# Redesigning a nanobody against a Clostridium transcription factor

The target is a Clostridium transcription factor, or possibly one domain of it: MEPTLISRAKLAERWDFENPNSLIKYENEGIISRNPNFKAPKYYMEEILRIESLGEINPLSPLERRRLERRIEQLERENKMLMQRLNNGKIALGF

The starting nanobody, numbered sequentially rather than by an antibody scheme: EVQLVESGGGLVQPGGSLRLSCAASGVTSEILSAGWFRQAPGKGREFVATHLNDGNSGRTNYADSVKGRFTISRDNAGNSVYLQMNSLRAEDTAVYYCLFEIAGPSDPDDSYDYWGQGTQVTVSS

Predicted starting complex, target first:
Amino acid sequence: MEPTLISRAKLAERWDFENPNSLIKYENEGIISRNPNFKAPKYYMEEILRIESLGEINPLSPLERRRLERRIEQLERENKMLMQRLNNGKIALGF
Amino acid sequence: EVQLVESGGGLVQPGGSLRLSCAASGVTSEILSAGWFRQAPGKGREFVATHLNDGNSGRTNYADSVKGRFTISRDNAGNSVYLQMNSLRAEDTAVYYCLFEIAGPSDPDDSYDYWGQGTQVTVSS
């Protein structure tokens, strides 16, 4: 069962940000809304789940865009690494 | 261990009043806020009211649907929170949960939420 509320620190961990203060940018852009009813910074989990769901459906959402960028970087690193291994194998076999 | 004891729920006619109470024990860190949520059947938990500790008399927030009818307060020690519910309507029928927001030990952006087990409020003729 998902909690009703999530703190900024835990949301940063959930979205793989190193610094919770990175979420202030998304607050200022209106992507997430800090709950004004609490003293510590926190958010309604229903809003977070809705944003994550939009990322799966809407490829232009900020969260989905970030996930795709990370995936592209990962695939590019893997591709470079595999190409280097292939080239090293050709050298070892005298091609 | 933080323990919350809720009381004051019950059956009341429209236009009636109830007073909910919630007492916290076992609290070892600062209480940042205390408040109430409610959950009607088939719906998610809905914010009702909070009292935020600001070093003075505190700041209160209310859902628009209850403003002017409900009043949140805390005792002098701050370990109990109360919700005075006046002019009750059928749509106020729900399980009411108290909540204490308690400071994390090392990070001001991290806090722990402790929830009561809920008390039923039913507004019916």

Every structure and binding effect here is a computer prediction, not a measurement.

## L32W + R59S + D110M + Y112R

Binder L32 rests on target K39, while binder R59 and Y112 graze target P36 and K10. Binder D110 hydrogen-bonds to the target's S7, touches its A9 and forms a salt bridge with its K10. Would you expect these mutations to help the binder engage the target?

No, they should hinder engagement. The mutant cannot be placed reliably, and losing the charge pair at binder position 110 is one possible cause.

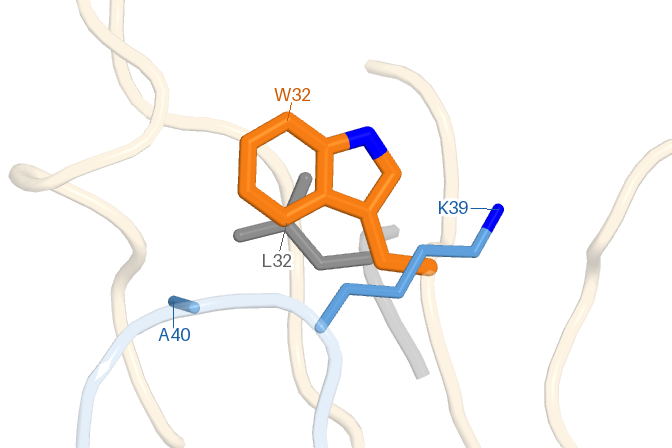
L32W beside target K39 and A40, with the old side chain gray, the new one orange and target residues blue. Here and below, any dashes link polar atoms that lie close in one sampled model; a bond that most other predictions lack is treated as absent in the text.

## L32E + L99M + S111D

Binder L32 and L99 lie against target K39 and F38 respectively, and binder S111 hydrogen-bonds to target K42. True or false: these mutations would boost affinity?

False; predicted affinity goes down, and no convincing complex emerges. Acids near lysines look attractive, but may be costly to strip of water unless they pair precisely.

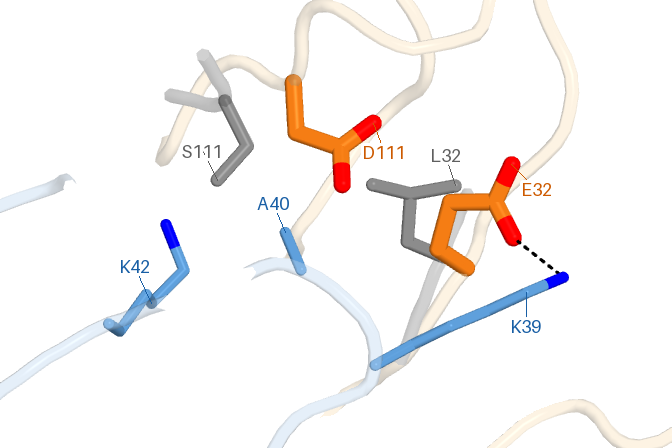
S111D and L32E with target K39, A40 and K42.

## L52I + R59Q + E101Y + D109K

Binder L52 covers the target's N37–K39 loop, and binder R59 brushes target P36. Binder E101 touches the target's F38, hydrogen-bonds to its K39 and A40 backbone, and pairs with its K42. Binder D109 pairs with the target's R8 and touches its P41. Does this set compromise binding?

Yes, predicted binding is compromised. The new contacts are uncertain, but removing acids that face positive residues plausibly hurts.

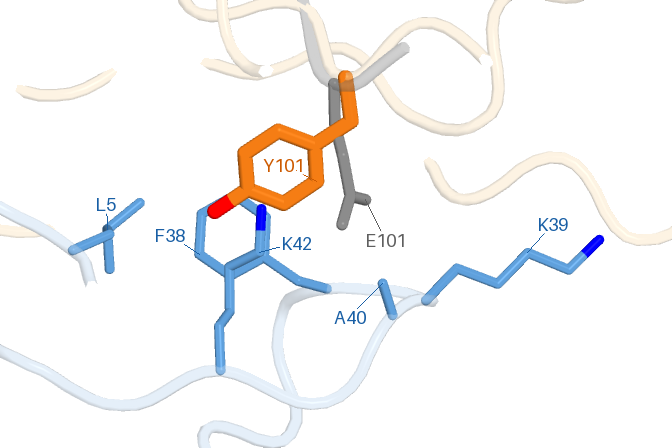
E101Y laid onto the earlier design's pose, near target F38, K39, A40 and K42.

## L52N + R59Y + E101W + Y112E

Binder L52 and E101 hold the target loop around F38, the latter also pairing with target K42, while binder R59 and Y112 make only glancing contact. How does this mutant stack up against the working design?

Behind it, by prediction, with no dependable binding geometry. Tryptophan may be too bulky and cannot supply the salt bridge, though no mutation is tested separately here.

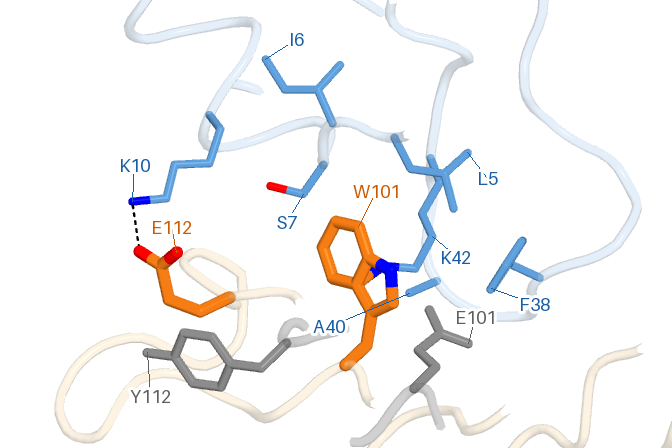
E101W and Y112E with target K10, F38, A40 and K42.

## L32Q

Binder L32, in CDR1, leans on target K39. Would glutamine here likely compromise the binder's hold?

Unlikely; the modelled hold stays about the same, and the mutation is not kept. Glutamine still meets target K39, suggesting that leucine is not essential. Elsewhere, binder L52 loses touch with target K39, and binder D109 loses its salt bridge to target R8.

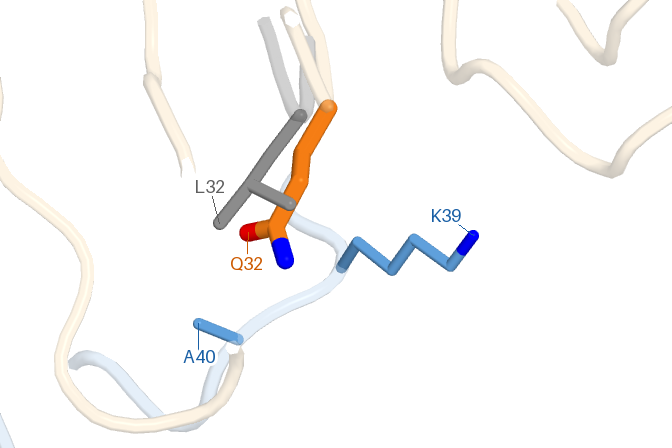
L32Q beside target K39 and A40.

## L52W + N53W + E101W

Binder L52 and E101 both touch target F38, and the backbone of binder N53 hydrogen-bonds to target K39. Would you expect tryptophans at these positions to help engagement?

No, they should hinder it. The mutant finds no clear placement, perhaps because large rings crowd the target loop.

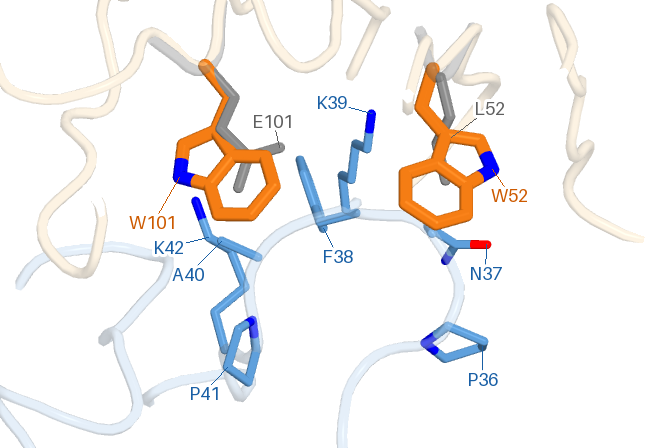
E101W and L52W laid onto the earlier design's pose, along target P36 to K42.

## E101I

Binder E101, in CDR3, touches the target's F38, bonds to its loop backbone and pairs with its K42. True or false: isoleucine would boost affinity?

False; computed affinity falls, leaving the complex ill-defined. Isoleucine's side chain offers neither charge nor hydrogen bonds, so this lone mutation suggests that the acid's polar contacts matter.

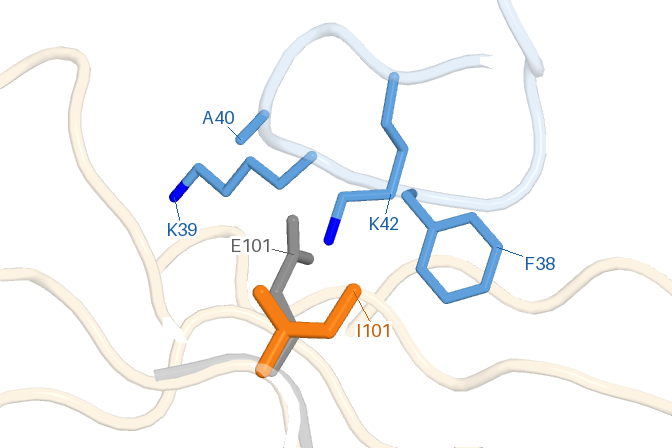
E101I laid onto the earlier design's pose, near target F38, K39, A40 and K42.

## L52A

Binder L52, in CDR2, sits against target N37, F38 and K39. Does trimming it to alanine compromise binding?

Yes, binding is predicted to suffer, and the binder's position becomes uncertain. A methyl group probably gives up the packing and offers nothing in return.

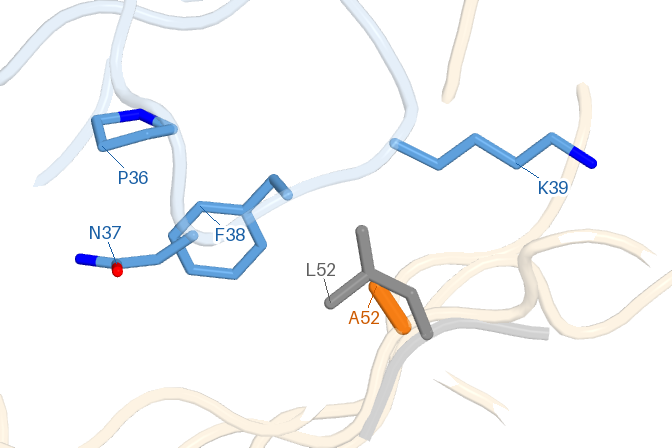
L52A beside target P36 to K39.

## L52H + D109G + Y112I

Binder L52 covers the target loop, binder D109 pairs with target R8, and binder Y112 skims target K10. How does this mutant compare with the working design, still the starting sequence?

It trails in predicted binding. Without a trustworthy structure, a poorly fitting histidine and the missing salt bridge both remain candidate causes.

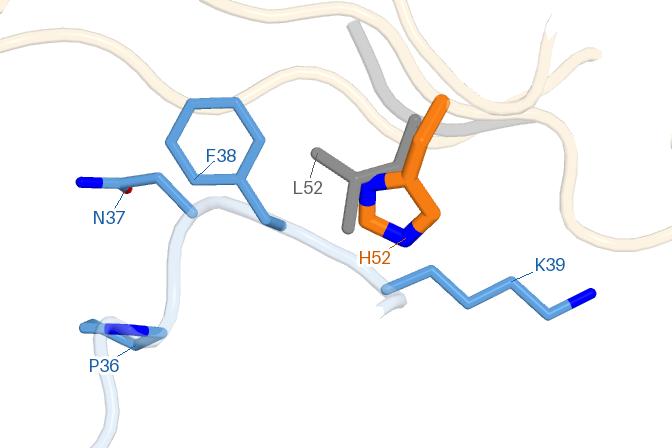
L52H beside target P36 to K39.

## L52N

Binder L52 meets target N37, F38 and K39 through packing alone. Would asparagine likely compromise the hold?

Unlikely; the hold is predicted to tighten, and this becomes the working design. Binder N52 still contacts target F38 and K39, and now hydrogen-bonds to the target backbone at N37 and K39. Binder S111 gains a bond to target K10, while binder L32 and N53 lose contacts with target K39, and binder E101 with target F38.

An amide of roughly leucine's shape seems to suit this exposed backbone. The same mutation appeared in an earlier losing set, whose other changes probably masked it.

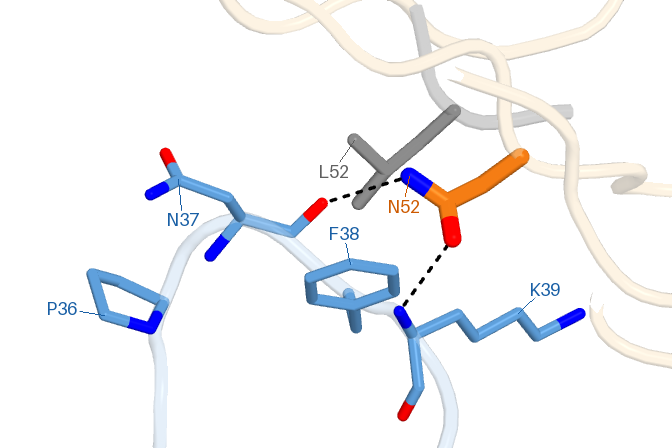
L52N beside target P36 to K39.

## E101D + A103E + Y112L

In the binder's CDR3, E101 pairs with target K42 and Y112 now rests on target K10, while binder A103 has no lasting contact. Would you expect these mutations to help engagement?

Yes, they should help greatly, and all are carried forward. Binder D101 keeps the salt bridge, binder E103 has no stable partner, and binder L112 only grazes target K42. Binder L32 regains target K39, and binder S33 now touches the target's F38 and bonds to its K39 backbone. The shorter acid may let CDR1 approach the loop, but no single mutation can take the credit.

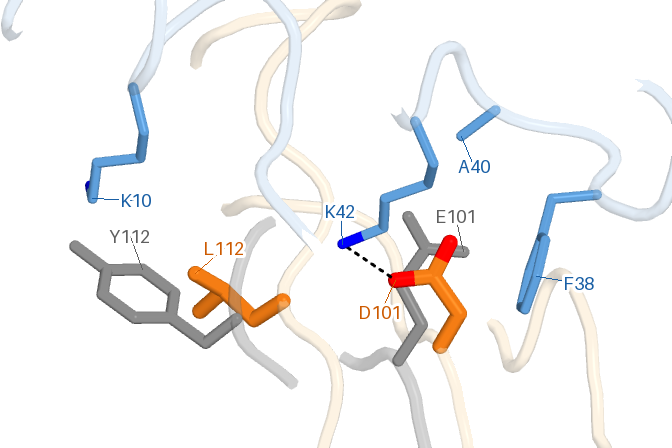
E101D and Y112L with target K10, F38, A40 and K42.

## N52L + N53S + D101E + D109G

Binder N52 and N53 hydrogen-bond to the target loop, and binder D101 and D109 pair with target K42 and R8 respectively. True or false: this set would boost affinity?

False; predicted affinity drops sharply. Binder L52 touches only target F38, binder G109 keeps just a backbone bond to target A9, and binder S33 lets go of the loop. Binder S53 and E101 still bond to target K39 and K42. Undoing earlier mutations and losing the bridge to target R8 may both contribute.

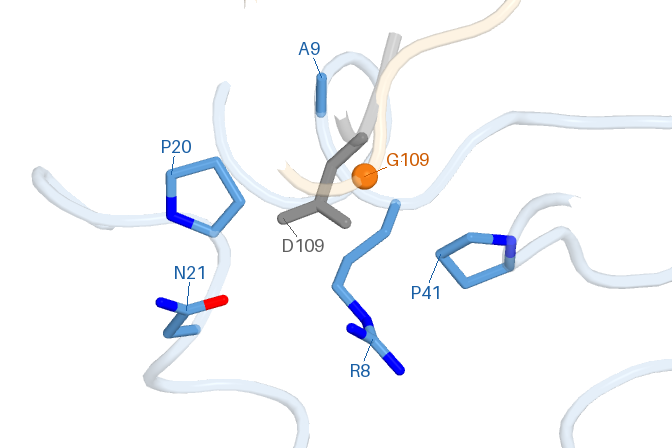
D109G with target R8, A9, P20, N21 and P41.

## D113W

Binder D113, in CDR3, lies against target K42 and forms a salt bridge with it. Does tryptophan compromise binding?

Yes, modelled binding weakens. The ring spreads over target L5, I6, S7 and K42, but the salt bridge disappears. Binder S33, S111 and W115 also lose contacts with target F38, K42 and T4 respectively. Broader packing apparently cannot repay these losses.

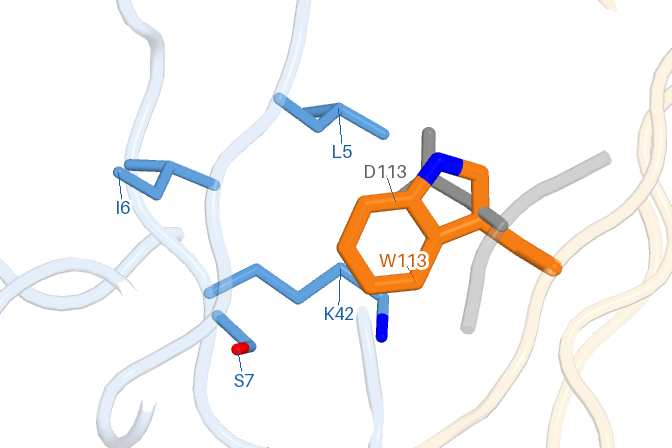
D113W with target L5, I6, S7 and K42.

## S33D + T50Q + D107N + D110E

Binder S33 and T50 touch target F38 and bond to the surrounding backbone. Binder D107 brushes target A9 and P20, and binder D110 engages target S7, A9 and K10. How does this mutant stack up against the working design?

Far behind it in predicted binding, with no credible docked arrangement. Larger side chains at binder positions 33 and 50 may not fit against the loop, though the other changes could share the blame.

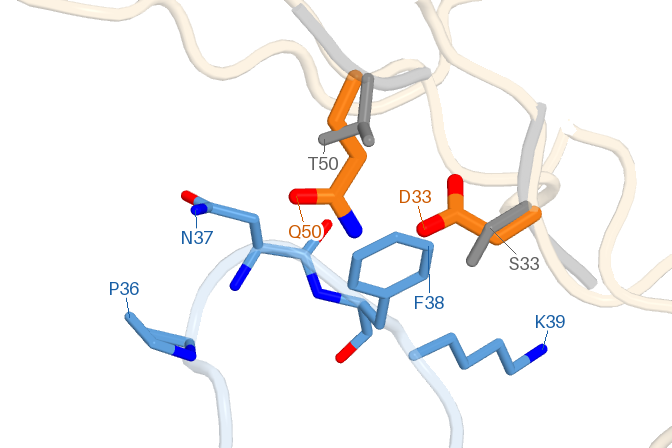
S33D and T50Q laid onto the earlier design's pose, beside target P36 to K39.

## N53T + L99I + G104I + D110N

Binder N53 bonds through its backbone to target K39, binder L99 touches target F38, and binder G104 has no regular partner. Binder D110 bonds to target S7 and pairs with target K10. Would these mutations likely loosen the hold?

Unlikely; the computed hold tightens, making this the working design. Binder T53 and I99 preserve their predecessors' contacts, binder I104 finds no steady one, and binder N110 hydrogen-bonds to target S7 and K10. Binder D109 adds a backbone bond to target R8 and touches target P20, while binder D101 shifts its packing from target K42 to F38. The charge at binder position 110 seems dispensable, but the source of the gain is unresolved.

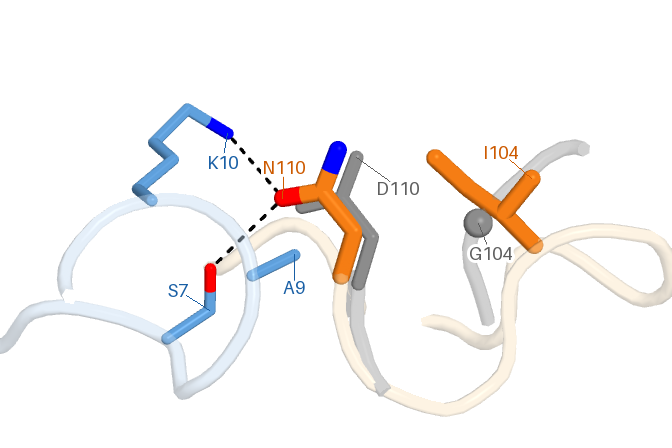
D110N and G104I with target S7, A9 and K10.

## L32D + D101G + N110K

Binder L32 rests on target K39, binder D101 engages target F38 and K42, and binder N110 bonds to target S7 and K10. Would you expect this set to help engagement?

No, it should hinder it severely. Binder D32 scarcely reaches the loop, binder G101 has no lasting contact, and binder K110 only touches target A9. Binder S33 also releases the loop. The lost salt bridge and a lysine placed near target K10 are both plausible causes.

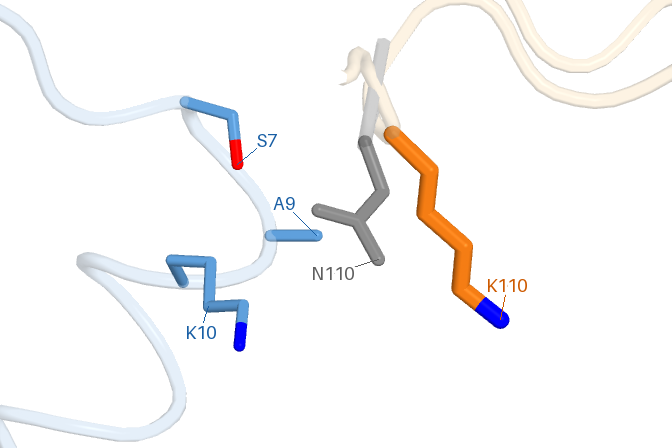
N110K with target S7, A9 and K10.

## What this target wants from a binder

The best design carries L52N + N53T + L99I + E101D + A103E + G104I + D110N + Y112L. It is predicted to bind far better than the start, with moderate confidence in its interface.

Its sequence: EVQLVESGGGLVQPGGSLRLSCAASGVTSEILSAGWFRQAPGKGREFVATHNTDGNSGRTNYADSVKGRFTISRDNAGNSVYLQMNSLRAEDTAVYYCIFDIEIPSDPDNSLDYWGQGTQVTVSS

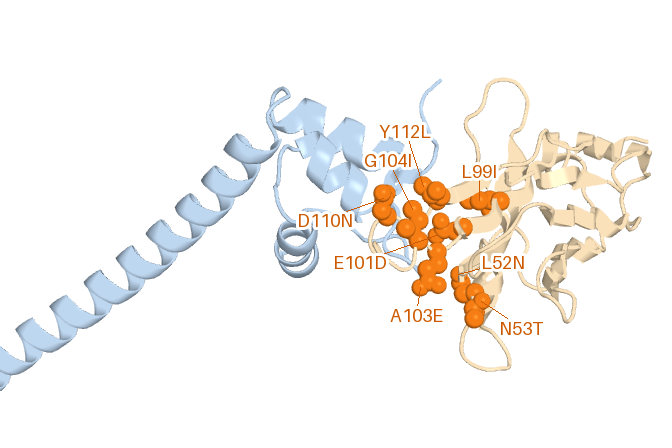
The final complex, with the target pale blue, the binder pale orange and side chains that differ from the start as orange spheres.

Along the target's N37–K39 backbone, the predictions favor compact hydrogen-bonding side chains: binder S33, T50 and N52. Hydrophobic packing surrounds them, with binder F37 and I99 on target F38, binder F47 on target N37, and binder W115 on target T4 and L5.

They also favor binder aspartates at 101 and 113 facing target K42, and at 109 facing target R8, while a neutral amide at binder 110 suffices for target S7 and K10. They disfavor trading the acids at binder 101 or 113 for hydrophobic side chains, shrinking binder 52 to alanine and, on the weaker evidence of combined mutations, removing the acid at binder 109 or crowding the target loop with bulky residues.